# Designing a minibinder for a death-on-curing toxin

The target is the type II toxin-antitoxin system death-on-curing family toxin from Brucella pituitosa.

Target sequence: MLLNAIHGLWLNLQNSFNWLASRDVCEINQHVVKTSGEPYSLLDIGKLEGALSRPYSEWAYNSEENVVVLGVEYMVSIAGAHAFMQGNKRTGFIAGRTFMQFHGYDFHVPDTEETAKIFTGVIAHKLDFAAFYTHLEQHIVQIDE

Starting binder: MRPVDQIAETKRQLVELSGDEEAARLYEAMRGHLEAFERSGDFEEFARFFRLNLEIGERLARQ

Every structure and outcome below is a computer prediction, not a laboratory measurement.

## Binder helices 1 and 3

Problem: Do the binder replacements L14→N and F46→Y together cost any predicted binding relative to the starting design, the initial parent?

Solution: Yes, predicted binding falls. Position 14 lies in helix 1 and position 46 in helix 3. Neither design settles into a reliable placement on the target, so contacts cannot explain the loss, and neither replacement can be blamed alone. The parent stays.

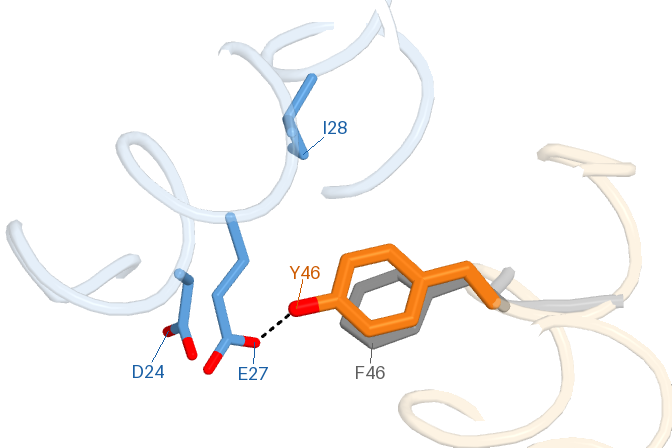
Binder F46→Y with target D24, E27 and I28, the old binder laid onto the new pose; in all close-ups the old side chain is gray, the new one orange and the target's residues blue. In every panel, a dashed line is a polar contact in that particular model; a bond that most other predictions lack is treated as absent in the text.

Problem: Up, down, or flat: where does predicted binding go after F43→H and N53→S, both in helix 3?

Solution: Up, by a large margin, and this mutant becomes the parent. The binder now has a defined position. Its H43 lies against target G50, S53 and R54, with a backbone hydrogen bond to S53 and another hydrogen bond to S57. The binder's own S53 hydrogen-bonds to target Q14. Histidine keeps a flat ring while adding polar nitrogens, which plausibly suits a serine-bearing surface, but the credit belongs to the pair.

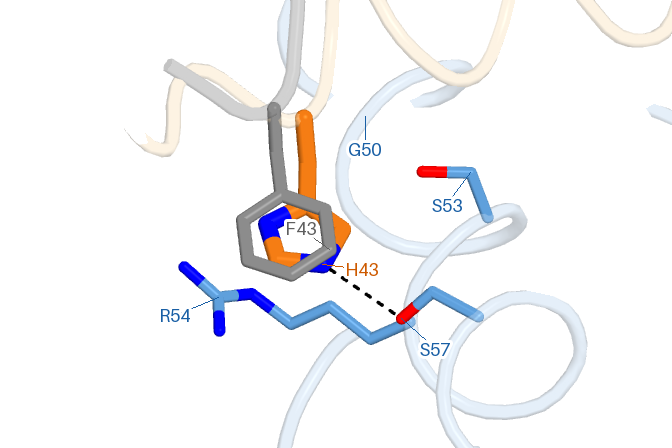
Binder F43→H with target G50, S53, R54 and S57.

Problem: Would you judge K11→L, in helix 1, a gain or a loss for predicted binding?

Solution: Seemingly a gain, and the replacement is carried forward. The lysine rests on target W10 and hydrogen-bonds to target Q14, while leucine keeps only the W10 contact. Elsewhere, binder Q13 reaches target I6, binder L14 meets target H7, and binder G57 forms a backbone hydrogen bond with H7. A nonpolar neighbor for the tryptophan may help the helices seat well enough to outweigh the lost bond.

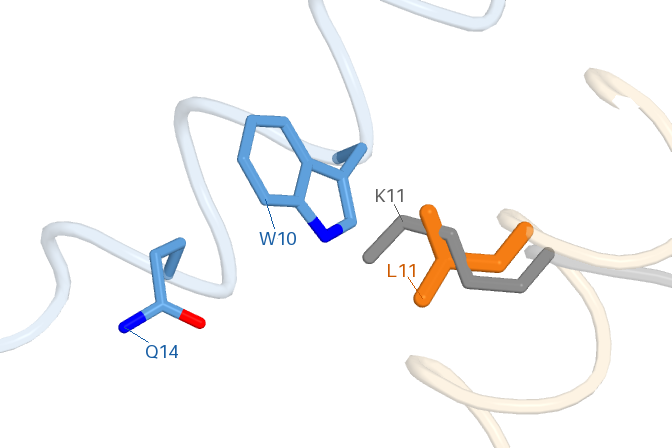
Binder K11→L with target W10 and Q14.

## Around target I6, L13 and Y56

Problem: Is the Q13→E mutant predicted to be the better binder?

Solution: No, it is predicted to be comparable, and the parent stays. In helix 1, glutamate leans on target I6 just as glutamine does. The contact probably uses the carbon stem they share, leaving the new charge with little to do.

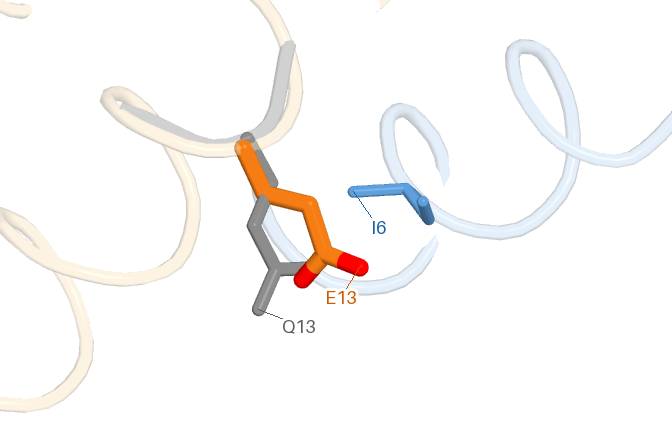
Binder Q13→E with target I6.

Problem: Does the Q6→R mutant show enhanced predicted affinity over the parent?

Solution: No, the two are comparable, so Q6 remains. Either side chain at this helix 1 position touches target L13. Leucine offers no partner for a positive charge, which may be why arginine adds nothing.

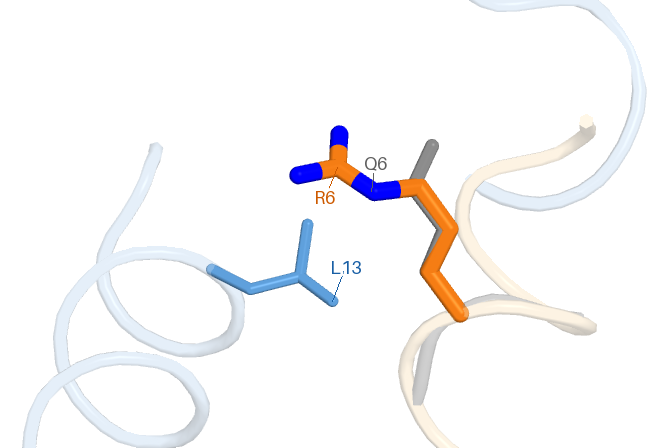
Binder Q6→R with target L13.

Problem: Does F49→I, in helix 3, cost anything in predicted binding?

Solution: Yes, the predicted loss is large, and F49 is kept. The phenylalanine only grazes target Y56, and isoleucine makes no lasting contact with the target. Binder G57 and A61 both lose hold of target H7, although binder L17 gains target L3 and binder S53 bonds to target Q14. So faint a direct contact hardly explains the drop. The ring may instead support the binder's fold or the position of helix 3.

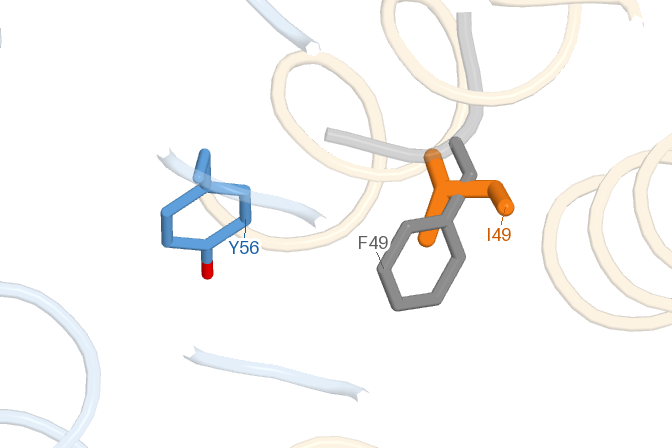
Binder F49→I with target Y56.

Problem: Is predicted binding up, down, or flat after Q13→L?

Solution: Flat, and the parent is unchanged. Leucine keeps this helix 1 position against target I6, while binder L14 loses its contact with target L3. A greasier side chain looks like a natural match for isoleucine, yet it brings no net benefit here.

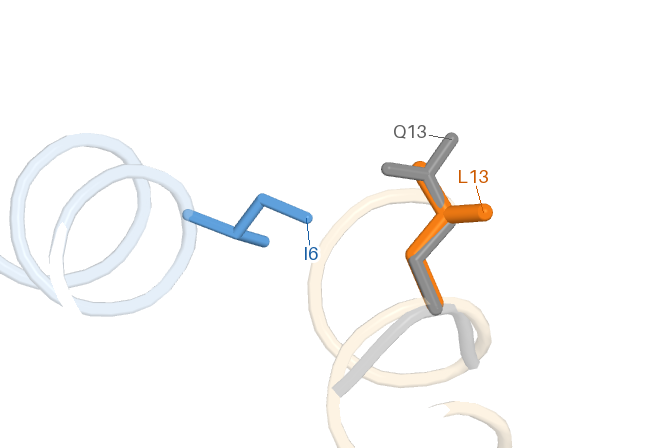
Binder Q13→L with target I6.

## Target W10 and the N-terminal end

Problem: In your view, is E58→F a gain or a loss for predicted binding?

Solution: Seemingly neither, so E58 stays. The glutamate in helix 3 just brushes target W10, whereas phenylalanine makes fuller contact, and binder L17 picks up target L3. Two aromatic rings often pair well, but W10 already has nonpolar partners, and another may add little.

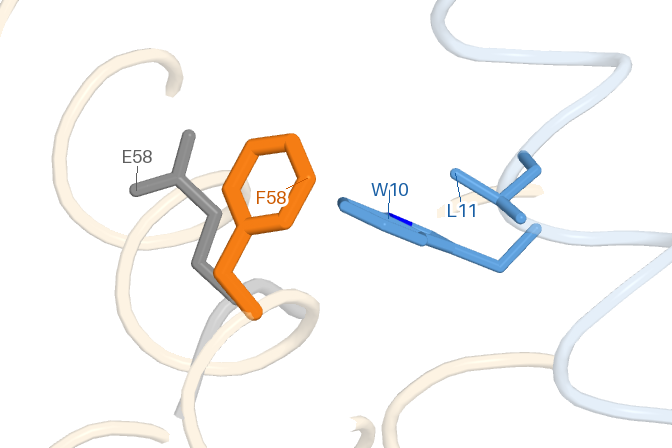
Binder E58→F with target W10 and L11.

Problem: Is the L17→I mutant expected to bind better than the parent?

Solution: No, it is expected to bind about as well, and it is set aside. Leucine in helix 1 meets target L2, and isoleucine meets both L2 and L3. These similarly sized hydrocarbon side chains appear to serve the leucine patch equally well.

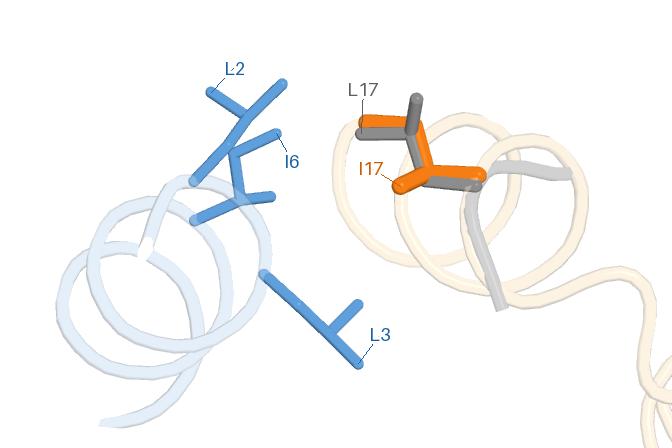
Binder L17→I with target L2, L3 and I6.

Problem: Does the mutant combining L14→H and G57→Y show enhanced predicted affinity?

Solution: No, predicted affinity is diminished, and the parent stays. Binder H14 keeps the leucine's contacts with target L3, I6 and H7, adds W10, and hydrogen-bonds to the backbone of H7. In helix 3, Y57 lies against target H7, W10 and L11 but lacks the glycine's backbone hydrogen bond to H7. Meanwhile, binder Q13, L54 and A61 lose target I6, W10 and H7, respectively. The two rings may crowd their neighbors away from the target, though the fault cannot be assigned to either one.

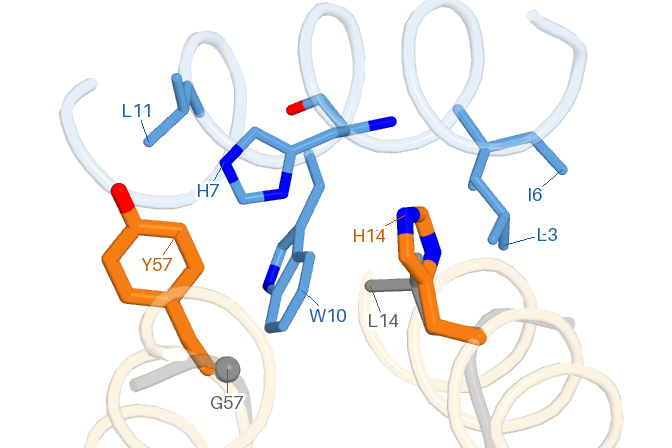
Binder L14→H and G57→Y with target L3, I6, H7, W10 and L11.

Problem: Does S53→L, in helix 3 of the binder, come at a cost in predicted binding?

Solution: Yes, some predicted binding is lost, so the serine stays. In this parent it only skims target W10 and Q14, while leucine skims target L13 and Y56 instead. Binder Q6 loses target L13, and binder T10 and L11 both lose target W10. New contacts from binder L14 to target A5 and L9, and from binder E58 to W10, do not compensate. The bulkier residue probably shifts helix 1 along the target.

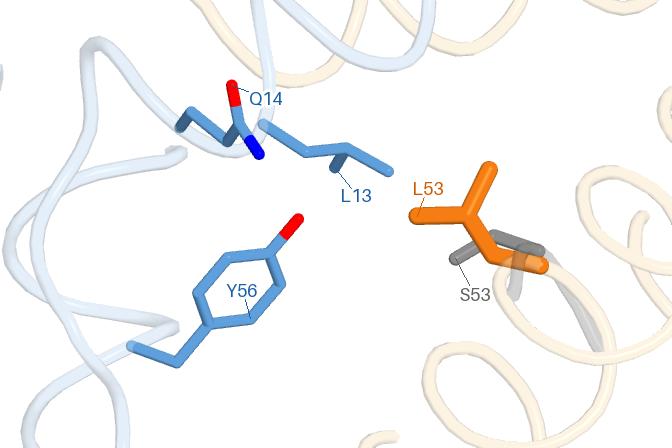
Binder S53→L with target L13, Q14 and Y56.

Problem: Up, down, or flat: what is predicted for binding after P3→F and L14→M, both in helix 1?

Solution: Flat, and neither replacement is kept. Binder F3 retains the proline's contacts with target W59 and A60, reaches S63 and E65, and forms a backbone-to-backbone hydrogen bond with A60. Binder M14 adds target W10 to L3, I6 and H7, and binder L17 gains L3. However, binder G57 loses its bond to H7. Gains and losses may cancel, and the separate effects of the replacements are unknown.

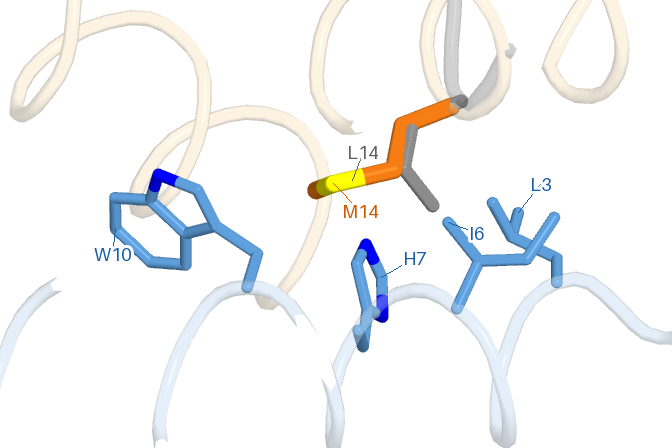
Binder L14→M with target L3, I6, H7 and W10.

## Target Q14, E49 and the nearby helix face

Problem: Would you call L54→Q a gain or a loss for predicted binding?

Solution: Seemingly a wash, so L54 remains. The leucine in helix 3 touches target W10 and Q14, while glutamine touches only Q14. Binder S53 gains a hydrogen bond to Q14, which may offset the lost nonpolar contact.

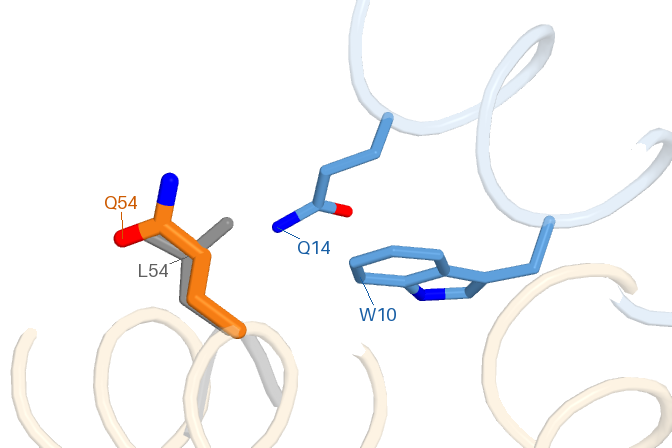
Binder L54→Q with target W10 and Q14.

Problem: Is the R51→K mutant predicted to outdo the parent as a binder?

Solution: No, it is predicted to be on a par, and R51 is retained. Both side chains form a salt bridge from helix 3 to target E49. Either positive group seems to serve, although this comparison cannot show what the bridge itself is worth.

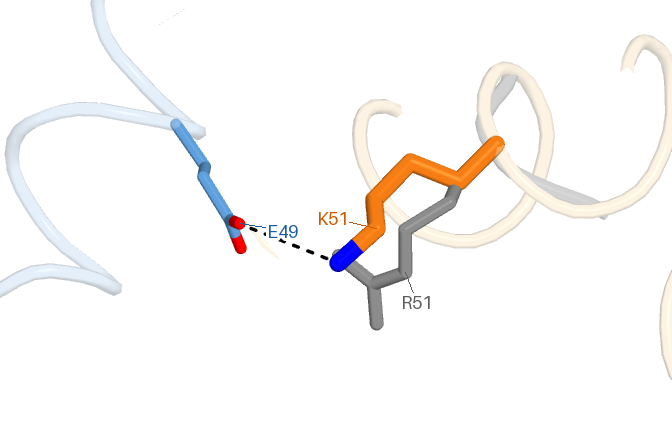
Binder R51→K with target E49.

Problem: Does Q13→R enhance predicted affinity relative to the parent?

Solution: No, it is comparable, and the parent stays. Arginine in helix 1 still rests on target I6, and binder S53 gains a hydrogen bond to target Q14. Glutamine, glutamate, leucine and arginine all fare alike at position 13, suggesting that this contact is largely indifferent to charge.

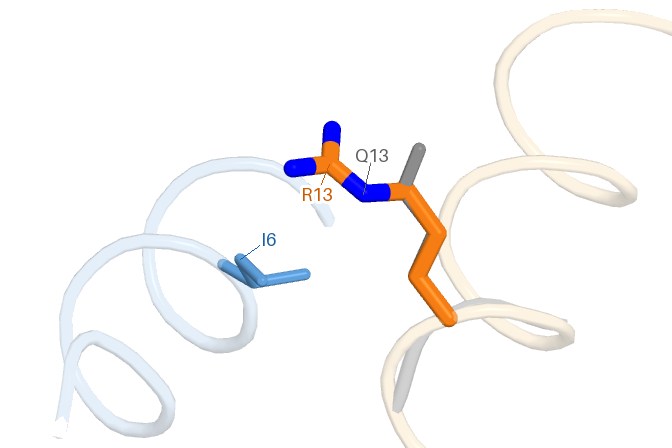
Binder Q13→R with target I6.

Problem: Does F50→H, in helix 3, cost any predicted binding?

Solution: No, predicted binding improves, and this mutant becomes the parent. Phenylalanine lies against target Q14 and Y56. Histidine keeps the Y56 contact and hydrogen-bonds to Q14, which phenylalanine's side chain cannot do. Binder F46 also gains target A60, while binder Q6 loses target L13. A polar ring likely suits a spot bordered by both an amide and an aromatic side chain.

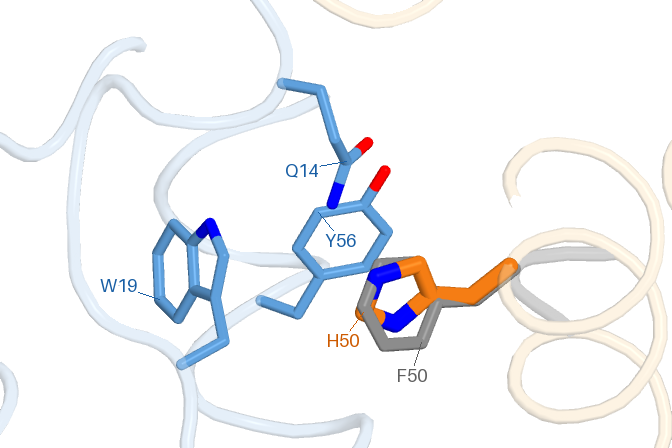
Binder F50→H with target Q14, W19 and Y56.

Problem: Does predicted binding go up, go down, or stay flat after L14→I?

Solution: It stays flat, and L14 is kept. In this parent, the helix 1 leucine touches target L3, I6, H7 and W10. Isoleucine keeps all but W10, so that particular contact appears dispensable.

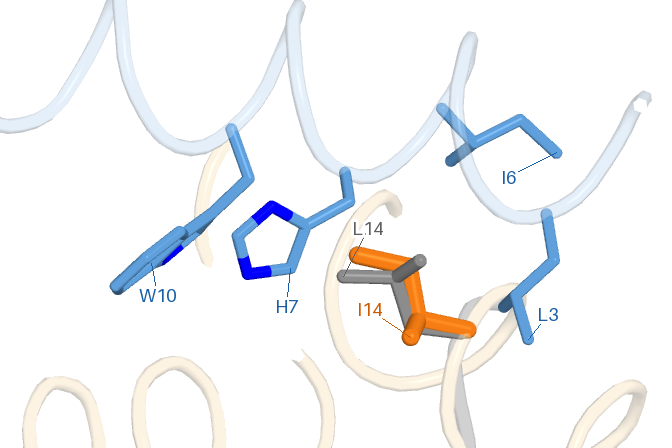
Binder L14→I with target L3, I6, H7 and W10.

## What the target wants from a binder

The best design carries K11→L, F43→H, F50→H and N53→S. It is predicted to bind far better than the starting design, with a confidently modelled interface.

Final binder: MRPVDQIAETLRQLVELSGDEEAARLYEAMRGHLEAFERSGDHEEFARFHRLSLEIGERLARQ

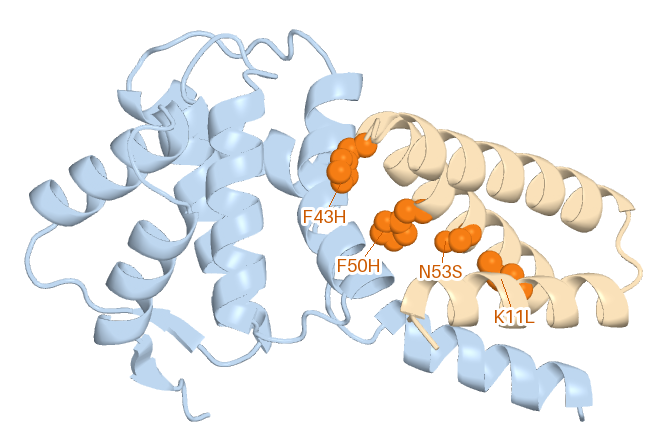
The whole final complex, with the target pale blue, the binder pale orange and the side chains that differ from the start as orange spheres.

Along helix 1, the predictions favor nonpolar side chains facing the target's N-terminal end: binder L11 on target W10, L14 across target L3, I6, H7 and W10, and L17 on target L2. Isoleucine also serves at 14 or 17, while position 13 tolerates varied chemistry. Binder P3, V4, I7, F37, E38 and F46 cover the patch formed by target W59, A60 and Y61, though their individual contributions are untested.

Along helix 3, the predictions favor rings that can hydrogen-bond: binder H50 between target Q14 and Y56, and H43, introduced together with binder S53, beside target S53 and S57. Arginine or lysine at binder position 51 pairs with target E49.

The predictions argue against trading binder F49 for isoleucine, enlarging binder S53 to leucine, or combining H14 with Y57. Added bulk at position 58, or at 3 and 14 together, brings more contact without a predicted gain. They favor matching each side chain's chemistry to its target neighbors while leaving both helices room to sit in place.